Designing a minibinder against the FAD assembly factor SdhE

This site on SdhE, an FAD assembly factor from Alphaproteobacteria, poses a mixed chemical problem. An exposed phenylalanine sits on a helix among lysines and arginines, next to a loop with accessible backbone groups and nearby aspartates. A binder has to cover the greasy ring without stranding the polar groups around it.

Target sequence: MTDDLTVMRKKLLFRAEHRGFKEADIVIGGFVRSRLEVLDREGLDALELLLSAPDQELYAWIMEREAVPAERDASLIADIRRFVAAGGAKQL

Starting binder: QLFDDARFELEAMLRSNPAAREAFYQKADEAFDKALEIDPNVVEIEPVGYRYPEDNGEGIEVDFEPRLAQ

The predicted pose of the binder on its target:
Amino acid sequence: MTDDLTVMRKKLLFRAEHRGFKEADIVIGGFVRSRLEVLDREGLDALELLLSAPDQELYAWIMEREAVPAERDASLIADIRRFVAAGGAKQL
Amino acid sequence: QLFDDARFELEAMLRSNPAAREAFYQKADEAFDKALEIDPNVVEIEPVGYRYPEDNGEGIEVDFEPRLAQ
């Protein structure tokens, strides 16, 4: 069976948009929606791992309230920070 | 009074309970896979119909509506 990246992208988008915390849903969901079509399998794997993090910690990293731990993908979190800074989470 | 208690409780569980969050995502994955078997044009699913179980069951019941590409 082939690896179906299209299905993986849609399942990851659901997780990104349904975190149970409205600001996280908007920020994380908006970012993922803006990046899904350009991420390759390695990018999607990195995203899946980041989305498994507890939302309290993940949101604190994104809002620069806490430093990103060494074991986390600082480059991906920086991309999310740039998305937020550009106003991308407000109303896309 | 205007309030969707069942949705509020589901969202609280997603924030605070990793096992419940994973179970919810697994149900959504299964709903998406099933919808794609019926109609390959499905691009998303949406949770709807948040409600408490009719009996004394635990958790929050949710339906998943498929959305097609335009």

All structures and outcomes here are computed, and none has been checked by experiment.

At the start, binder helix 1 lies against the target loop around Gly20, while helix 2 follows the target helix from Val7 to Arg15 and joins the binder's strands in surrounding target Phe14. Each variant is made from and compared with the parent, the best design so far. Edited positions always belong to the binder.

1. Glu11→Leu + Tyr25→Trp + Ala28→Val. Glu11 in helix 1 touches target Gly20. In helix 2, Ala28 meets target Phe14, while Tyr25 lies against target Phe14 and Arg15 and hydrogen-bonds to the backbone of Arg15 and His18. Predicted binding is much weaker. Leu11 and Val28 keep the same neighbors, and Trp25 touches target Phe14, Arg15 and His18 without the backbone bonds. Losing the hydroxyl or crowding Phe14 could be responsible.

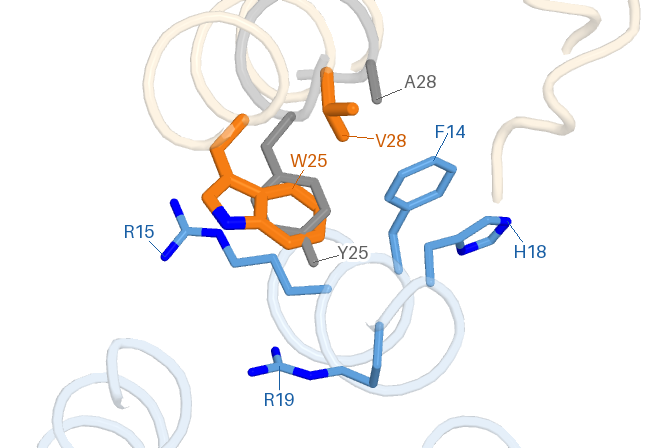
Tyr25→Trp and Ala28→Val, with old side chains in gray, new ones in orange, and target Phe14, Arg15, His18 and Arg19 in blue. Dashes in these pictures mark polar contacts in a single prediction; the text follows the consensus of the predictions, so the two can differ.

2. Glu11→Lys + Tyr25→His. This again alters the contact with target Gly20 and the ring that bonds to the target backbone. Predicted binding is essentially unchanged. Lys11 only grazes Gly20, but His25 still rests against target Phe14 and Arg15, hydrogen-bonding to Arg15 and the His18 backbone. A smaller polar ring can apparently do much of tyrosine's job.

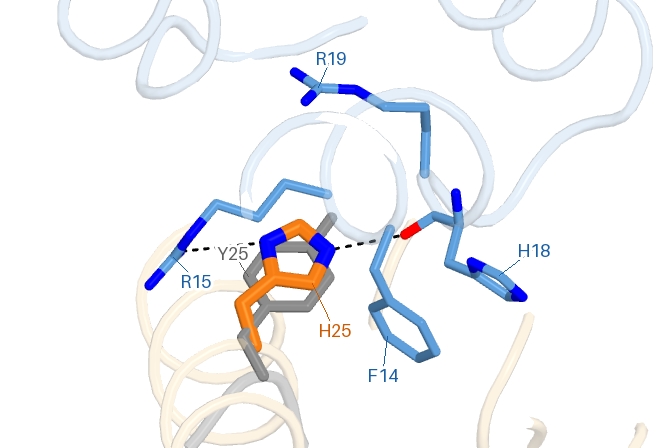
Tyr25→His beside target Phe14, Arg15, His18 and Arg19.

3. Arg15→His + Arg21→Asp + Ile45→Phe. Binder Arg15 touches target Gly20 and Phe21 and bonds to the Gly20 backbone. Arg21 in helix 2 pairs with target Asp55, and Ile45 in strand 1 contacts target Phe14. The combination is computed to be highly unfavorable, and the binder cannot be placed reliably. Asp21 may repel Asp55 and Phe45 may crowd Phe14, but no edit is isolated.

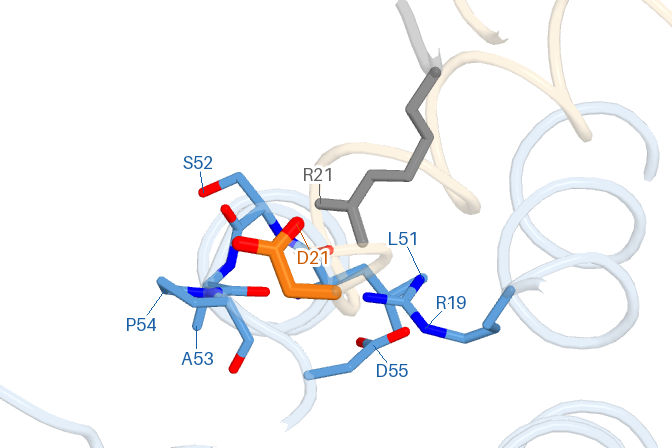
Arg21→Asp, overlaid on the parent's pose, with target Arg19 and Leu51 through Asp55.

4. Leu14→Tyr + Arg15→Glu + Phe32→Glu. Leu14 in helix 1 rests on target Arg19 and Gly20, binder Arg15 holds the same loop, and Phe32 in helix 2 covers target Val7, Lys10 and Lys11. This variant is predicted to bind far more weakly, with no dependable docking geometry. Glutamate matches the lysines in charge, but probably covers their hydrocarbon stems less well than a ring. The helix 1 edits may also contribute.

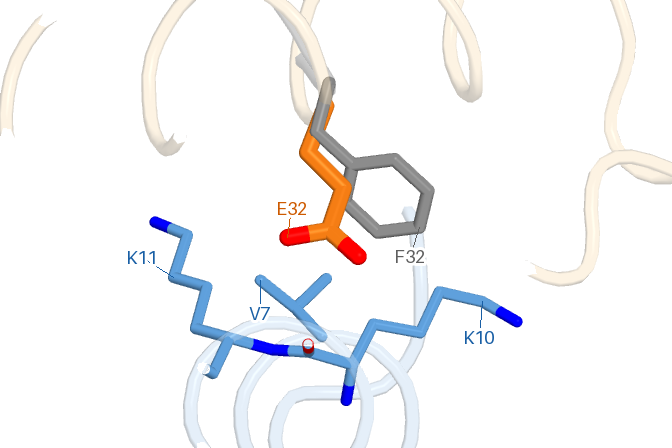
Phe32→Glu with target Val7, Lys10 and Lys11.

5. Phe24→Tyr + Tyr25→Leu + Ala28→Val. All three original residues line the helix 2 side of the pocket for target Phe14. Predicted binding is much weaker, and the arrangement of the complex is uncertain. Leucine cannot make tyrosine's hydrogen bonds, and the added hydroxyl at 24 and branching at 28 may distort the pocket.

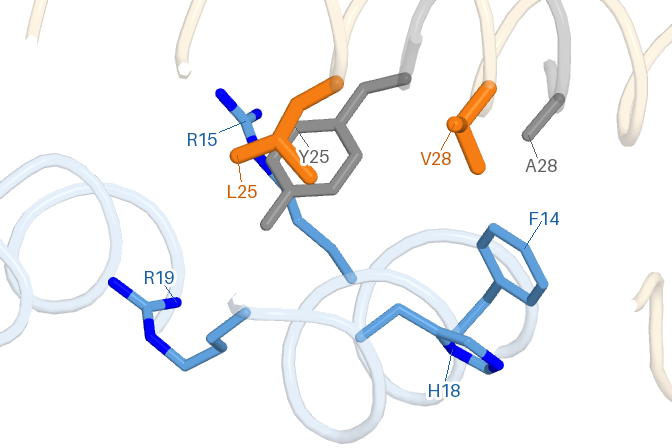
Tyr25→Leu and Ala28→Val near target Phe14, Arg15, His18 and Arg19.

6. Tyr25→Asn + Ala28→Met + Val43→Ser. Tyr25 and Ala28 flank target Phe14, and Val43 in strand 1 just brushes target Lys10. The set is computed to be unfavorable. The binder docks differently, with Asn25 bonding to the target Arg19 backbone, Met28 touching target Phe14 and His18, and Ser43 making no lasting contact. The shift suggests that the original fit depends on a ring at 25, a small residue at 28, or both.

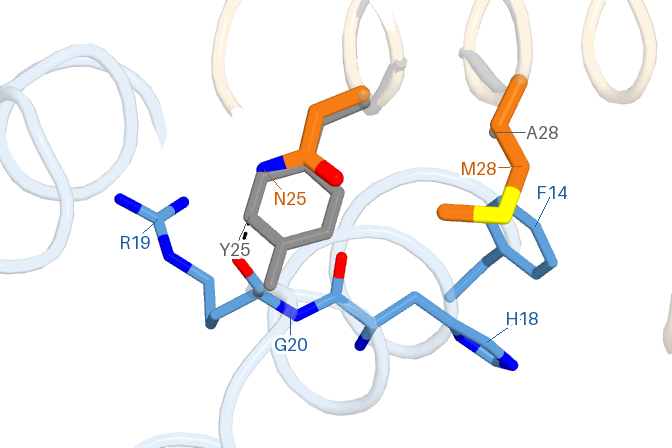
Tyr25→Asn and Ala28→Met, with the parent overlaid on the new pose, near target Phe14, His18, Arg19 and Gly20.

7. Glu11→Thr + Arg21→Met. Glu11 touches target Gly20, while Arg21 bridges to target Asp55 but also sits near the like charge of target Arg19. The pair is computed to be about neutral. Thr11 stays on Gly20, Met21 lies along target Ser52, Ala53 and Pro54, and binder Arg15 gains backbone-to-backbone bonds with target Asp55 and Gln56. These contacts, along with less repulsion, may offset the lost salt bridge.

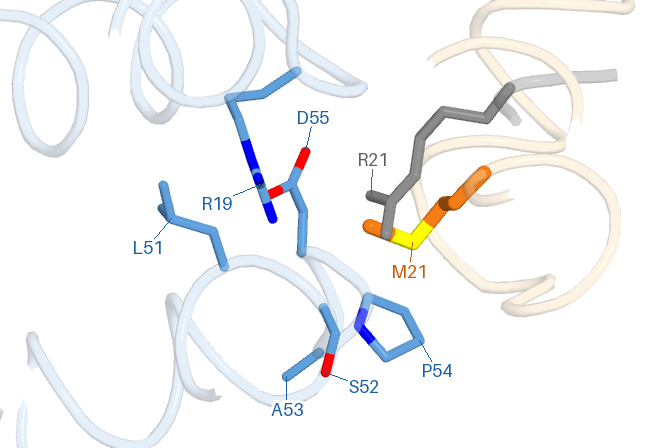
Arg21→Met with target Arg19 and Leu51 through Asp55.

8. Leu14→Trp + Asp29→Trp. Leu14 contacts target Arg19 and Gly20, and Asp29 in helix 2 touches target Lys11 and forms a salt bridge with target Arg15. The variant is predicted to bind more weakly. Trp14 keeps only Arg19, and Trp29 lies against Lys11 and Arg15 with no charge to offer. Binder Glu22 picks up a bridge to target Arg15, but this seemingly cannot make up for the lost aspartate or the added bulk.

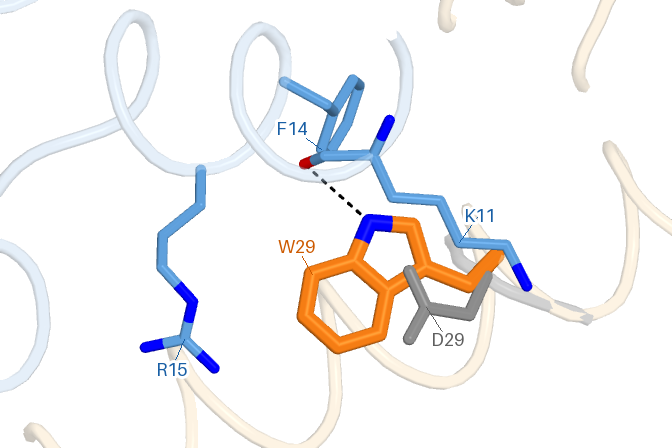
Asp29→Trp beside target Lys11, Phe14 and Arg15.

9. Glu11→Arg + Ile45→Leu. Glu11 sits against target Gly20, and Ile45 against target Phe14. Predicted binding is stronger, and this variant becomes the parent. Arg11 forms a salt bridge with target Asp25 and bonds to the target Arg19 backbone, while Leu45 stays on Phe14. Binder Phe32 also reaches Phe14, and the binder Val42 backbone bonds to target Lys10. Arginine's reach and forked hydrogen-bonding tip probably matter, since lysine made no such bridge in variant 2, though Leu45 may share the credit.

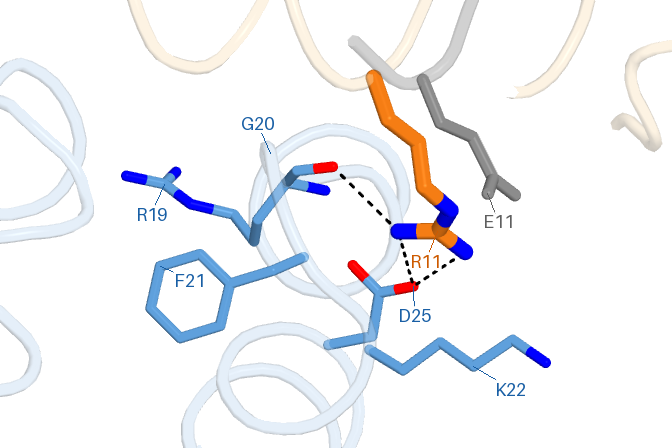
Glu11→Arg with target Arg19, Gly20, Phe21, Lys22 and Asp25.

10. Met13→Phe + Glu54→Gly. Neither Met13 in helix 1 nor Glu54 in a loop has a persistent target contact. The edits are computed to be unfavorable. The new residues also stay off the target, but binder Arg11 loses its bond to the target Arg19 backbone and binder Arg7 gains a bridge to target Asp25. These mixed changes do not clearly explain the result.

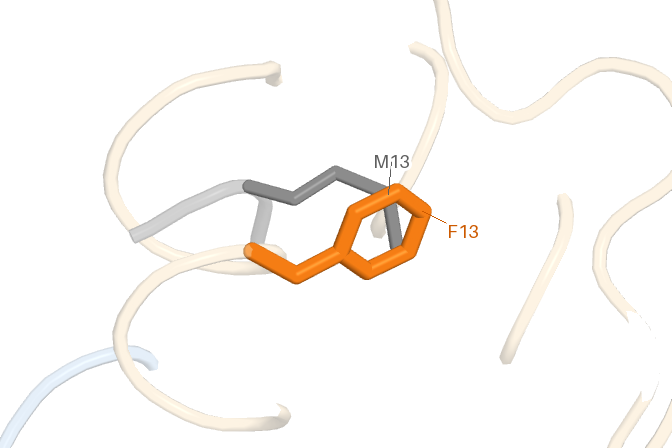
Met13→Phe, with no target residue close enough to draw.

11. Pro47→Val + Tyr50→Phe + Glu54→Arg. Pro47 in strand 1 touches target Phe14 and His18, while Tyr50, further along the strand, and Glu54 lie off the interface. This variant is predicted to bind more tightly and becomes the parent. Val47 contacts only Phe14, and Phe50 and Arg54 find no steady partner. Valine may suit a strand better than proline, but the contacts alone do not account for the gain.

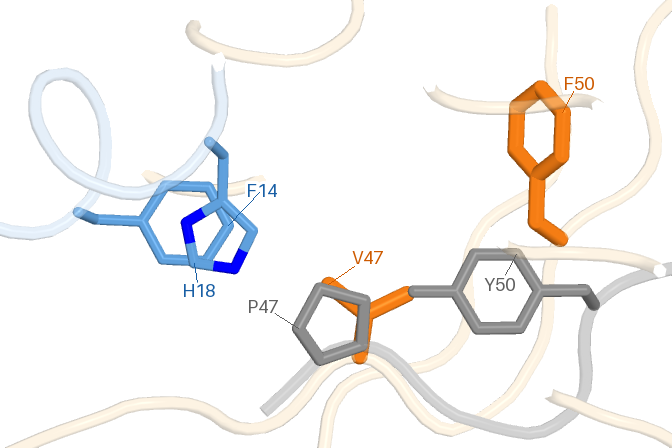
Pro47→Val and Tyr50→Phe, shown with target Phe14 and His18.

12. Asp4→Glu + Asp63→Glu. These aspartates, in helix 1 and strand 2, have no regular contact with SdhE. Predicted binding is weaker. The glutamates keep the charge, add a methylene each and likewise stay clear of the target, so the interface offers no explanation.

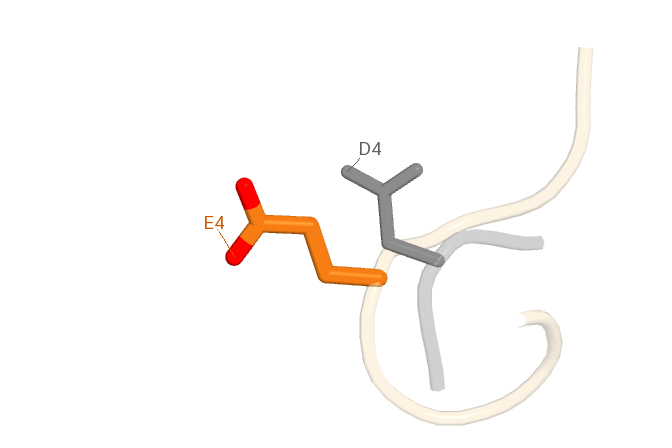
Asp4→Glu, with no target residue within drawing range.

13. Arg11→Glu + Lys34→Arg. In the current parent, Arg11 lies against target Phe21 and Lys22 and pairs with target Asp25, while Lys34 in helix 2 has no target partner. The change is computed to be unfavorable. Glu11 returns to target Gly20 without the salt bridge, and Arg34 remains unengaged. Because Leu45 is retained, this reversal supports a contribution from Arg11 itself, although the second edit prevents a clean test.

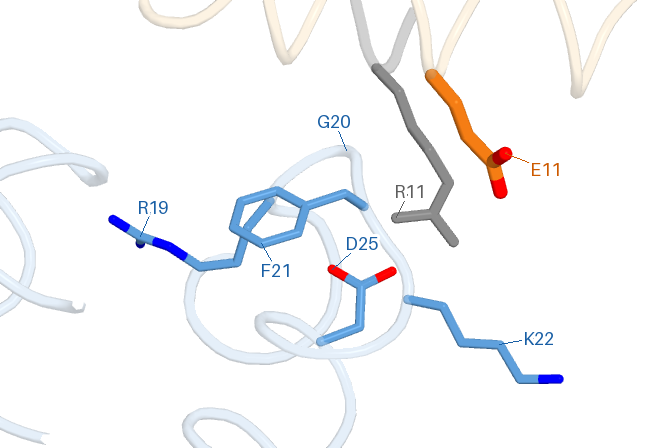
Arg11→Glu near target Arg19 through Lys22 and Asp25.

14. Ser16→Thr + Asp63→Glu. Neither Ser16 in helix 1 nor Asp63 steadily touches the target. The variant is predicted to bind more weakly. The replacements add no contacts of their own, yet binder Arg11 loses target Lys22 and its bridge to Asp25, a possible indirect cause. Asp63→Glu also appears in variant 12, which makes it a suspect too.

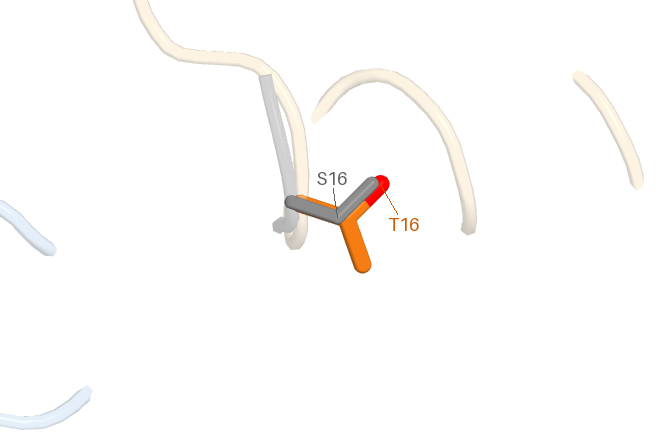
Ser16→Thr, with no target residue near enough to show.

15. Asp29→Pro + Val43→Ile + Leu45→Tyr. Asp29 touches target Lys11 and pairs with target Arg15, Val43 skims target Lys10, and Leu45 meets target Phe14. Predicted binding is far weaker, and no trustworthy binding mode emerges. Proline removes the charge and probably disrupts helix 2, while tyrosine may be too large for the Phe14 pocket.

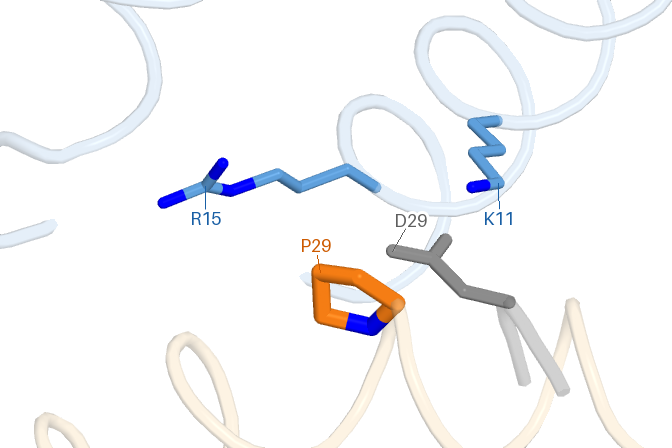
Asp29→Pro with target Lys11 and Arg15.

16. Ala6→Arg + Phe32→Leu + Asp39→Asn. Phe32 covers target Lys10, Lys11 and Phe14, whereas Ala6 in helix 1 and Asp39 in a loop are outside the interface. Predicted binding stays about the same, so the parent is kept. Leu32 gives up Phe14 but holds both lysines, binder Leu36 gains contact with Lys10, and Arg6 and Asn39 stay free. Set beside variant 4, this suggests that position 32 needs hydrophobicity more than aromaticity.

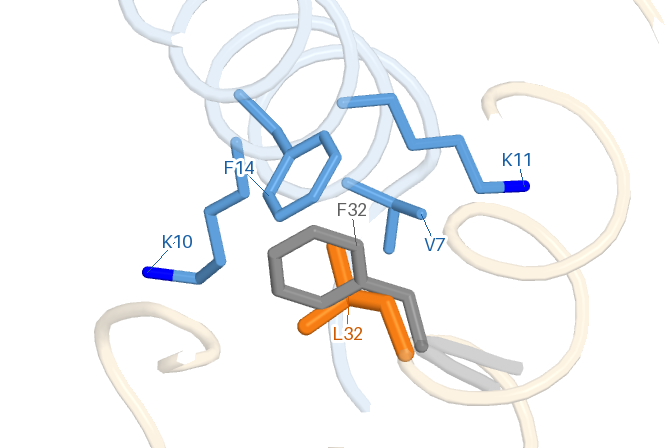
Phe32→Leu beside target Val7, Lys10, Lys11 and Phe14.

17. Arg11→Val + Leu14→Phe + Asp29→Lys. Arg11 pairs with target Asp25, Leu14 rests on target Arg19, and Asp29 pairs with target Arg15. The combination is computed to be strongly unfavorable, leaving the binder's position unresolved. Valine cannot form a salt bridge, and Lys29 would face the positive charges of target Lys11 and Arg15, so lost charge complementarity is a likely cause.

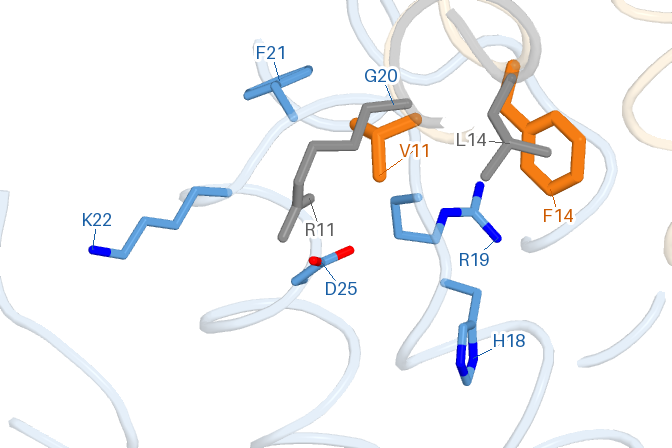
Arg11→Val and Leu14→Phe, overlaid on the parent's pose, with target His18 through Lys22 and Asp25.

The best design is variant 11, which carries Glu11→Arg + Ile45→Leu + Pro47→Val + Tyr50→Phe + Glu54→Arg. Its interface is modelled with confidence, and it is predicted to bind much more tightly than the starting binder.

Final sequence: QLFDDARFELRAMLRSNPAAREAFYQKADEAFDKALEIDPNVVELEVVGFRYPRDNGEGIEVDFEPRLAQ

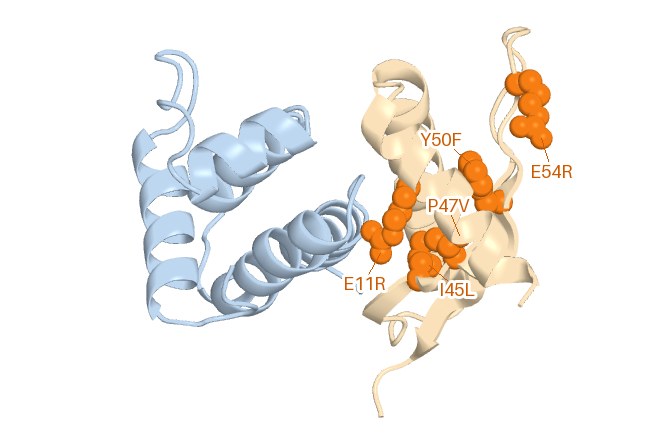
The final complex, with SdhE in pale blue, the binder in pale orange, and side chains that differ from the start as orange spheres.

The predictions favor a snug hydrophobic pocket around target Phe14, built from binder Phe24, Tyr25, Ala28, Phe32, Leu45, Val47 and Phe64. Position 25 appears to need a ring that can hydrogen-bond to the target backbone, such as tyrosine or histidine. Position 28 seems best kept small and 45 and 47 aliphatic, while 32 accepts phenylalanine or leucine over the target's lysine stems.

Around that pocket, the predictions favor charges matched locally. Binder Asp29, Asp33 and Glu44 meet target Arg15, Lys11 and Arg33, respectively, and binder Arg11 reaches target Asp25. Position 21 can offer either arginine to target Asp55 or methionine to the adjacent surface, while binder Leu14 and Arg15 hold the target loop at Arg19 and Gly20.

The models argue against aromatics at binder positions 14 and 45, extra bulk at 28, and losing the acid at 29, although each of these appears only alongside other edits. Even conservative edits away from the interface can weaken predicted binding, so they should not be assumed harmless.